Sequence changes in a minibinder against a DUF1844 domain-containing protein

The target was a DUF1844 domain-containing protein from Chloroflexota.

Target sequence: MSEETSNGIISEDQAVELLALFVSSAQLLMHEPAHYGPLRLLTATERLSAMMLEKATEETRPFLELAIERIPQMHVQMSDVPAYKAGLEELNAAIGDCLVRRAGLEEGASQ

Starting binder sequence: SKKEEHKKKVEKLEKMLDKQVEKHDEVLEENKGNKFLSKIILDDFEYTGSKHIKSIIHQAKKDGDSDDDIDDFKKVLKKFLKKVKKLRKKFLLQ

Computed backbone of the complex, before any changes:
């Protein structure tokens, strides 16, 4: 009960864990094949999405659910470059839609 | 030949993974004693390397590769996981 982040979607411990993952991945990617870049980034995206899911708003939840479902499938297909690229395009479109929903489709859809 | 091409693919994959094991060992050694960071690095290495090899196995099955050729990639996965376990013993467990 000692660590509580009642105002945040994820805890500070979870956030720091992701920061450590990002920094160490950046160091290691200097020595890895190029296709490991998307792999490590999507792994972090999936992990963050899972962390966020419990407290996510309705505007954000559709992307989180898509990422959790699709990213493991994409990793299995990463040797099929056209399929992997299509998955990346799908995720990018979905996060773009999420950003628009969050930025205020309410403003654009004013009464 | 197709058999020789397959053998070269397996050897190339193993060499690449061995290089990655070496580089992870170096980064872990630079941070020796920090079990929190070491666990994060090792968990991610096991996951990313395993997914890479599993994607090769998946594609080989999809392409109709022989059971023997697929087994060669499964052996690479087993060897990789053993090497990660050795790194865990060195940096996490004693």
């Amino acid at each position: 009960m000692s660590e509580e982040t009642s105002n945040g979607i994820i805890s500070e411990d979870q956030a720091v864990e992701l920061l450590a993952l990002f920094v160490s991945s950046a160091q290691l990617l200097m020595h890895e094949p190029a296709h490991y870049g998307p792999l490590r980034l999507l792994t972090a995206t999936e992990r963050l999405s899972a962390m966020m899911l419990e407290k996510a708003t309705e505007e954000t939840r559709p992307f989180l659910e898509l990422a959790i479902e699709r990213i493991p499938q994409m990793h299995v297909q990463m040797s099929d470059v056209p399929a992997y690229k299509a998955g990346l395009e799908e995720l990018n479109a979905a996060i773009g839609d999420c950003l628009v929903r969050r930025a205020g489709l309410e403003e654009g859809a004013s009464q | 030949s197709k058999k020789e091409e397959h053998k070269k693919k397996v050897e190339k994959l193993e060499k690449m993974l061995d290089k990655q094991v070496e580089k992870h060992d170096e980064v872990l050694e630079e941070n020796k004693g920090n079990k929190f960071l070491s666990k994060i690095i090792l968990d991610d290495f096991e996951y990313t390397g395993s997914k890479h090899i599993k994607s090769i196995i998946h594609q080989a099955k999809k392409d109709g590769d022989s059971d023997d050729d697929i087994d060669d990639f499964k052996k690479v996965l087993k060897k990789f996981l053993k090497k990660v376990k050795k790194l865990r013993k060195k940096f996490l467990l004693q």

All structures and binding outcomes reported here were computed rather than measured.

The first step, K23Q/D44Y, gave a weaker predicted binder than its parent, the starting design. Binder K23 had rested against target H31, while binder D44 had touched target L21 and formed a salt bridge with R40. The variant could not be placed reliably on the target. A bulky tyrosine may fit poorly at position 44, although K23Q could also have contributed.

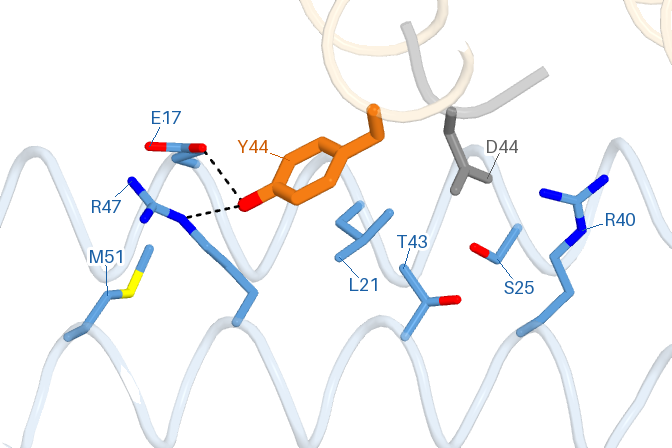
Binder change D44Y, with the old side chain in gray, the new one in orange and target residues including L21 and R40 in blue. Dashes in these pictures mark polar contacts in a single prediction; only those that persist from model to model count as bonds in the text.

I41W/G49T/K62D was a loss for predicted binding. In the parent, I41 lay against target S24, G49 grazed target Y36, and K62 paired with target D80. No dependable binding mode emerged. Crowding by the larger residues and repulsion between the new aspartate and target D80 were both plausible causes.

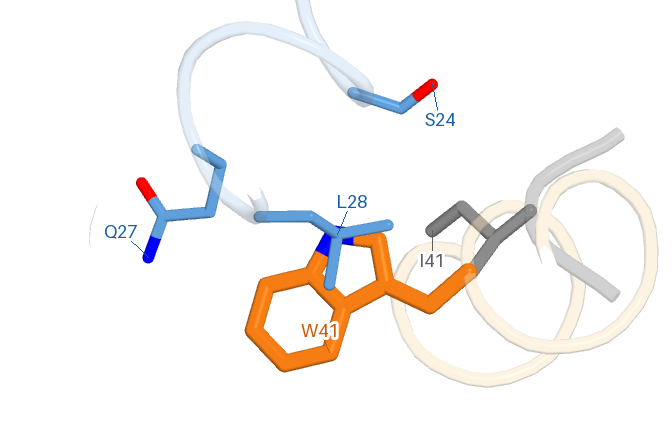
Binder change I41W beside target S24, Q27 and L28.

The E30N variant performed on par with the parent in the model and was not kept. Binder E30 had hydrogen-bonded to target Q27, whereas the shorter asparagine found no lasting partner, suggesting that this bond contributed little.

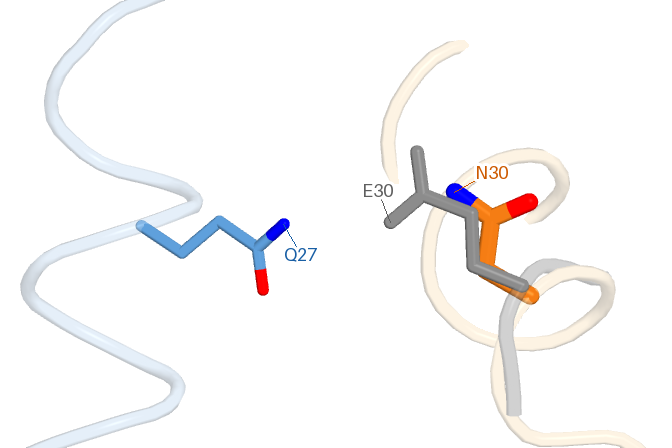
Binder change E30N with target Q27.

V27I/D44N/K51L was predicted to leave the binder about equally potent. Binder I27 preserved the packing against target Q27 and L28, as L51 did against target H75. Binder N44 still touched target L21 but traded the R40 salt bridge for a hydrogen bond to S25, and binder E30 lost its bond to target Q27. The charge at position 44 thus appeared replaceable in this combination. The parent was retained.

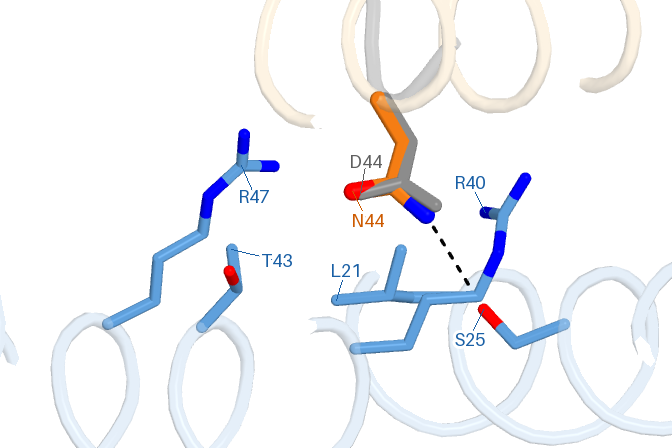
Binder change D44N among target residues including L21, S25 and R40.

The Q59S variant was essentially no different from the parent in computed binding and was set aside. Binder Q59 had leaned on target S79, which the smaller serine scarcely reached, so the glutamine contact probably added little.

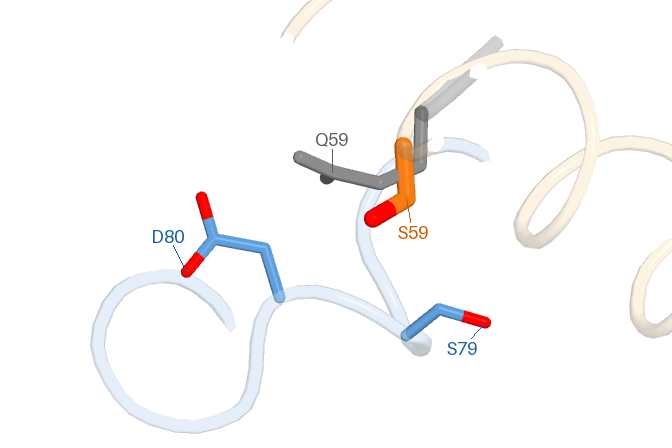
Binder change Q59S near target S79 and D80.

With S55A, the modelled binder gripped the target about the same, and the parent stood. Binder S55 had touched target V76 and hydrogen-bonded to S79. Alanine, lacking the hydroxyl, lay against target V76 and M78, and the added nonpolar contact may have offset the lost bond.

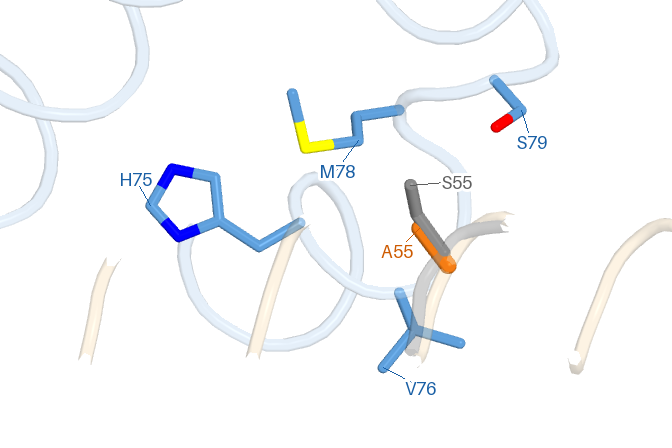
Binder change S55A with target H75, V76, M78 and S79.

The M16S/Q20A variant, set against the parent, was a stronger predicted binder and replaced it. On the binder's first helix, M16 had contacted target P33, and Q20 had contacted target E32 and Y36. Their smaller replacements only brushed P33 and E32. Meanwhile, binder H24 gained a hydrogen bond to target E32, binder D44 gained packing against target R40, and binder S55 lost its packing against target V76. Removing bulk may have let the helices settle more favorably, but neither change was tested alone.

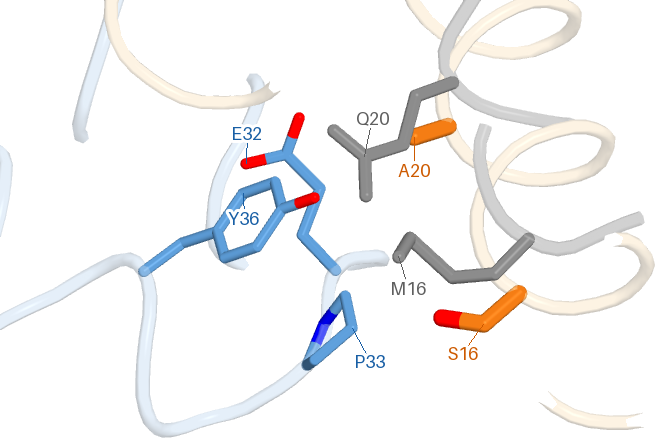
Binder changes M16S/Q20A near target E32, P33 and Y36.

L17V/D44G was a large loss for predicted binding. Binder L17 had only skimmed target Y36, whereas D44 had been seated against target L21 and R40, forming a salt bridge with the latter. The variant's placement was uncertain. Glycine removes the side chain and tends to destabilize helices, making D44G the likelier, though unproven, cause.

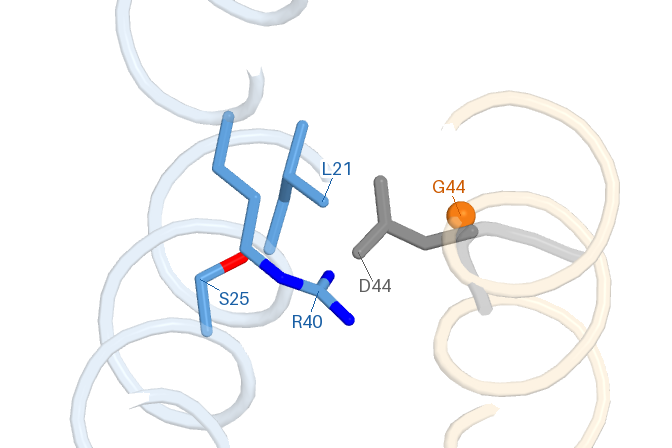
Binder change D44G with target L21, S25 and R40.

The T48S variant performed worse than the parent in the model. Both threonine and serine contacted target Y36 and L39, so the contacts did not explain the decline. Threonine's extra methyl group may have filled this largely nonpolar site more completely.

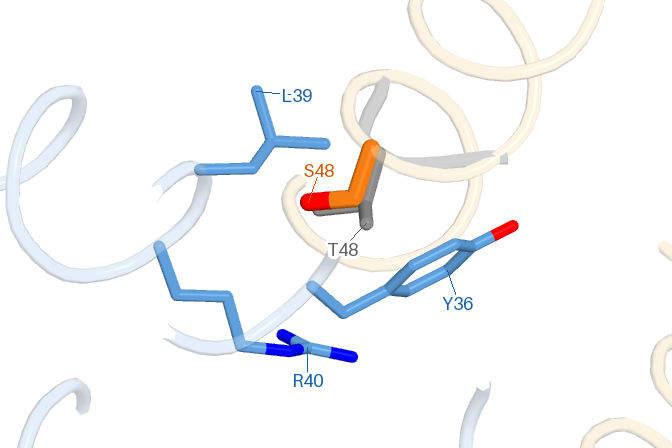
Binder change T48S beside target Y36, L39 and R40.

S16M/H24Y/V27N was predicted to render the binder far less potent. S16M restored the original methionine near target P33. Binder H24 had touched target L28 and hydrogen-bonded to E32 and R40, while binder V27 had covered target Q27 and L28. No reliable complex was obtained. Tyrosine may have been too long for the histidine's bonds, and asparagine too polar for the leucine surface.

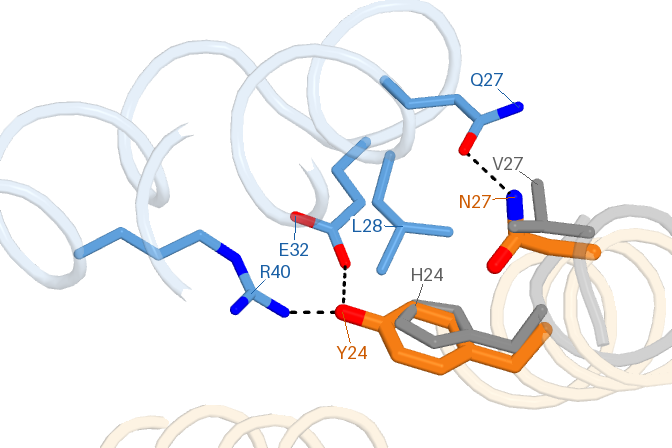
Binder changes H24Y/V27N with target Q27, L28, E32 and R40.

The K23F variant was a stronger computed binder than the parent and was carried forward. Lysine had contacted only target H31, whereas phenylalanine also reached Q27 and L28. Binder I41 gained contact with target L28, although binder E30 lost its bond to target Q27 and binder D44 its packing against target R40. The broad aromatic ring probably covered this patch better than a flexible, charged chain.

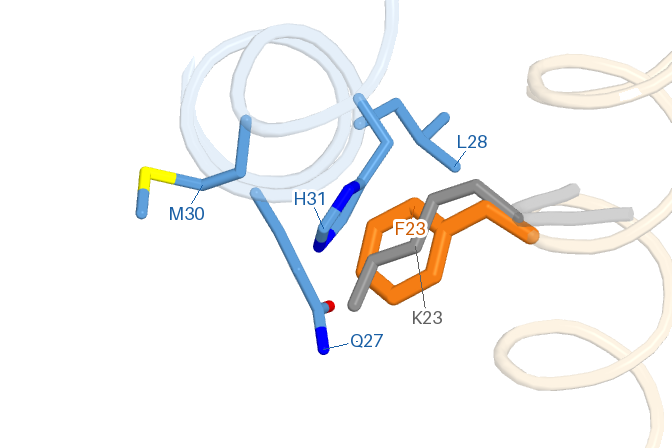
Binder change K23F beside target Q27, L28, M30 and H31.

With Q59L, the modelled binder gripped the target better and became the parent. Binder Q59 had by then only grazed target S79 and D80, but leucine sat against both, and binder D44 regained its packing against target R40. Since serine had earlier made little difference here, the gain probably reflected leucine's nonpolar bulk or helix preference rather than removal of the amide.

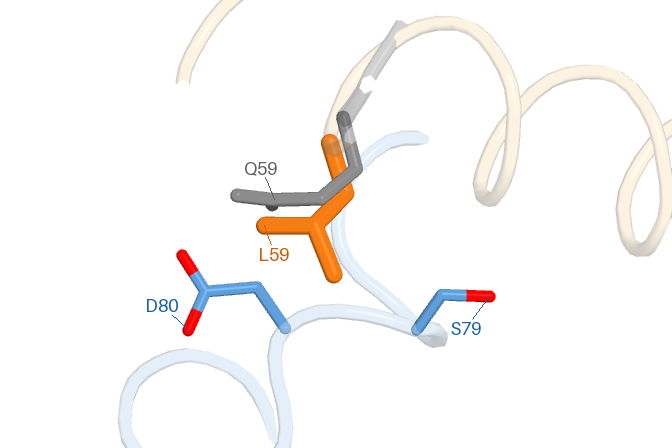
Binder change Q59L near target S79 and D80.

The A20R/E30D/F45E variant, set against the parent, was a far weaker predicted binder. In the parent, A20 lightly touched target H31 and E32, E30 again hydrogen-bonded to target Q27, and F45 skimmed target E32 and R40. The variant had no well-defined binding mode. Arginine may have crowded position 20, while glutamate at 45 may have repelled target E32 or disturbed the binder's own packing.

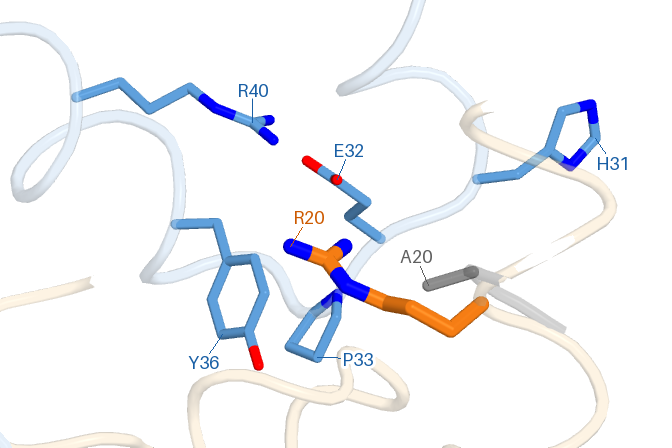
Binder change A20R, with the variant overlaid on the parent's pose, near target H31, E32, P33, Y36 and R40.

H24Y/I41V amounted to a large loss for computed binding. Binder H24 had lain against target L28 and E32 and hydrogen-bonded to E32 and R40, while binder I41 had contacted target S24 and L28. The new contacts could not be assigned with confidence. A second steep decline involving H24Y cast suspicion on the tyrosine, although the shorter valine could also have loosened the packing.

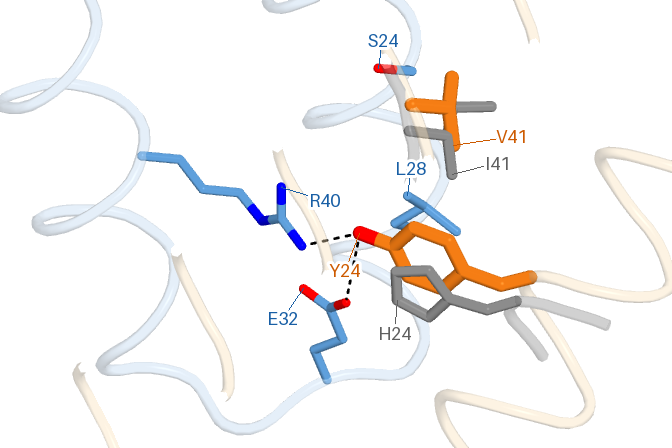
Binder changes H24Y/I41V with target S24, L28, E32 and R40.

The K19R/Y47F/K54F variant performed better than the parent in the model and was adopted. Binder R19, like the lysine before it, hardly reached target H31. Binder F47 stayed against target L39 and H75 but lacked tyrosine's hydrogen bond to H75. Binder K54 had had no consistent target partner, whereas F54 rested on target V76, and binder H52 gained contact with target M78. Wider nonpolar coverage was a plausible explanation, although no single change could be credited.

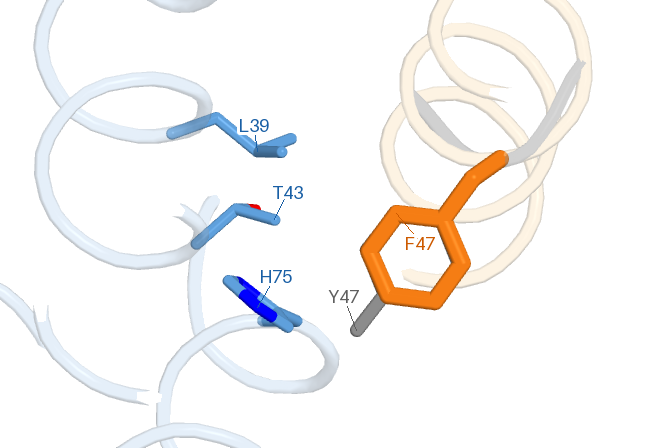
Binder change Y47F beside target L39, T43 and H75.

I40A/F45V/L59S was predicted to make the binder far less potent. Binder I40 had made only marginal contact with target A20 and L21, as had binder F45 with target E32 and R40, while binder L59 had sat against target S79 and D80. No trustworthy placement was found. Losing the favorable leucine probably contributed, and shrinking the other two side chains may have weakened the binder's core.

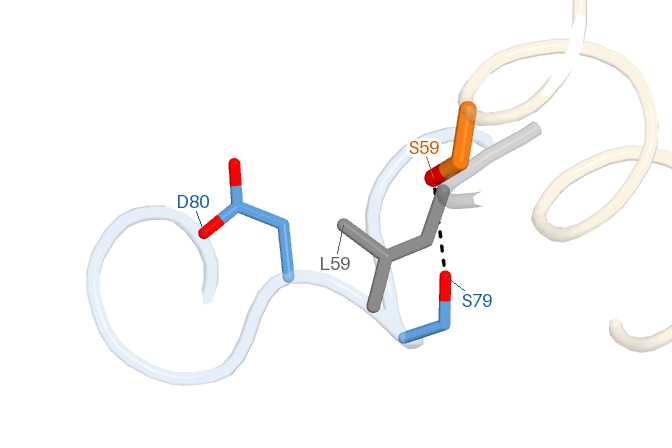
Binder change L59S near target S79 and D80.

The D44N/K62R variant was about level with the parent in predicted binding and was not kept. Binder N44 still touched target L21 and hydrogen-bonded to R47 in place of the R40 salt bridge. Binder R62 preserved the salt bridge with target D80. Both positions appeared to tolerate these conservative replacements.

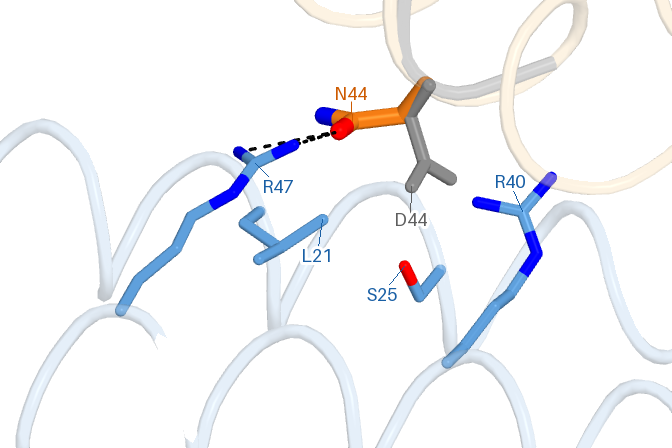
Binder change D44N with target L21, S25, R40 and R47.

The best design overall carried M16S/K19R/Q20A/K23F/Y47F/K54F/Q59L. It was predicted to bind far better than the starting design, with a confidently modelled interface.

Final binder sequence: SKKEEHKKKVEKLEKSLDRAVEFHDEVLEENKGNKFLSKIILDDFEFTGSKHIFSIIHLAKKDGDSDDDIDDFKKVLKKFLKKVKKLRKKFLLQ

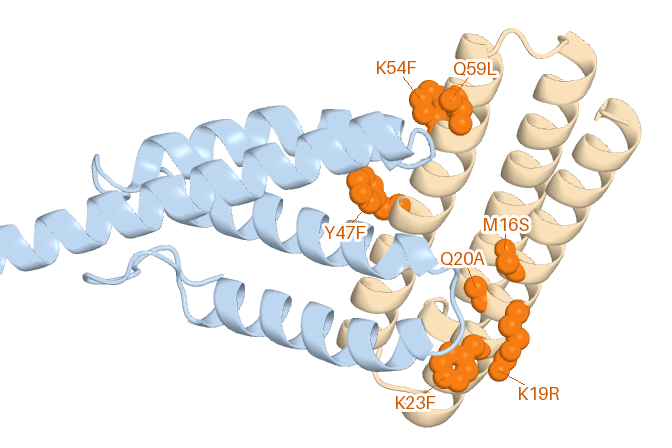
The final complex, with the target in pale blue, the binder in pale orange and side chains that differ from the start as orange spheres.

On the binder's first helix, the predictions favored small residues at 16 and 20, an aromatic ring at 23 against target Q27, L28 and H31, histidine at 24 bonding to target E32, and a branched nonpolar residue at 27. On the second helix, the favored design placed I41 against target S24 and L28, and a compact polar residue at 44 beside target L21 and R40. Threonine was preferred to serine at 48, which shared target Y36 with binder H52. Nonpolar side chains at 47, 54 and 59 covered target L39, H75, V76, S79 and D80, with a small residue at 55 and a positive charge at 62 facing D80.

The predictions disfavored variants with tyrosine at binder position 24, tyrosine or glycine at 44, arginine at 20, aspartate at 62, or replacements of I41 or F45. These changes were all tested in combination, so their individual costs remained inferences.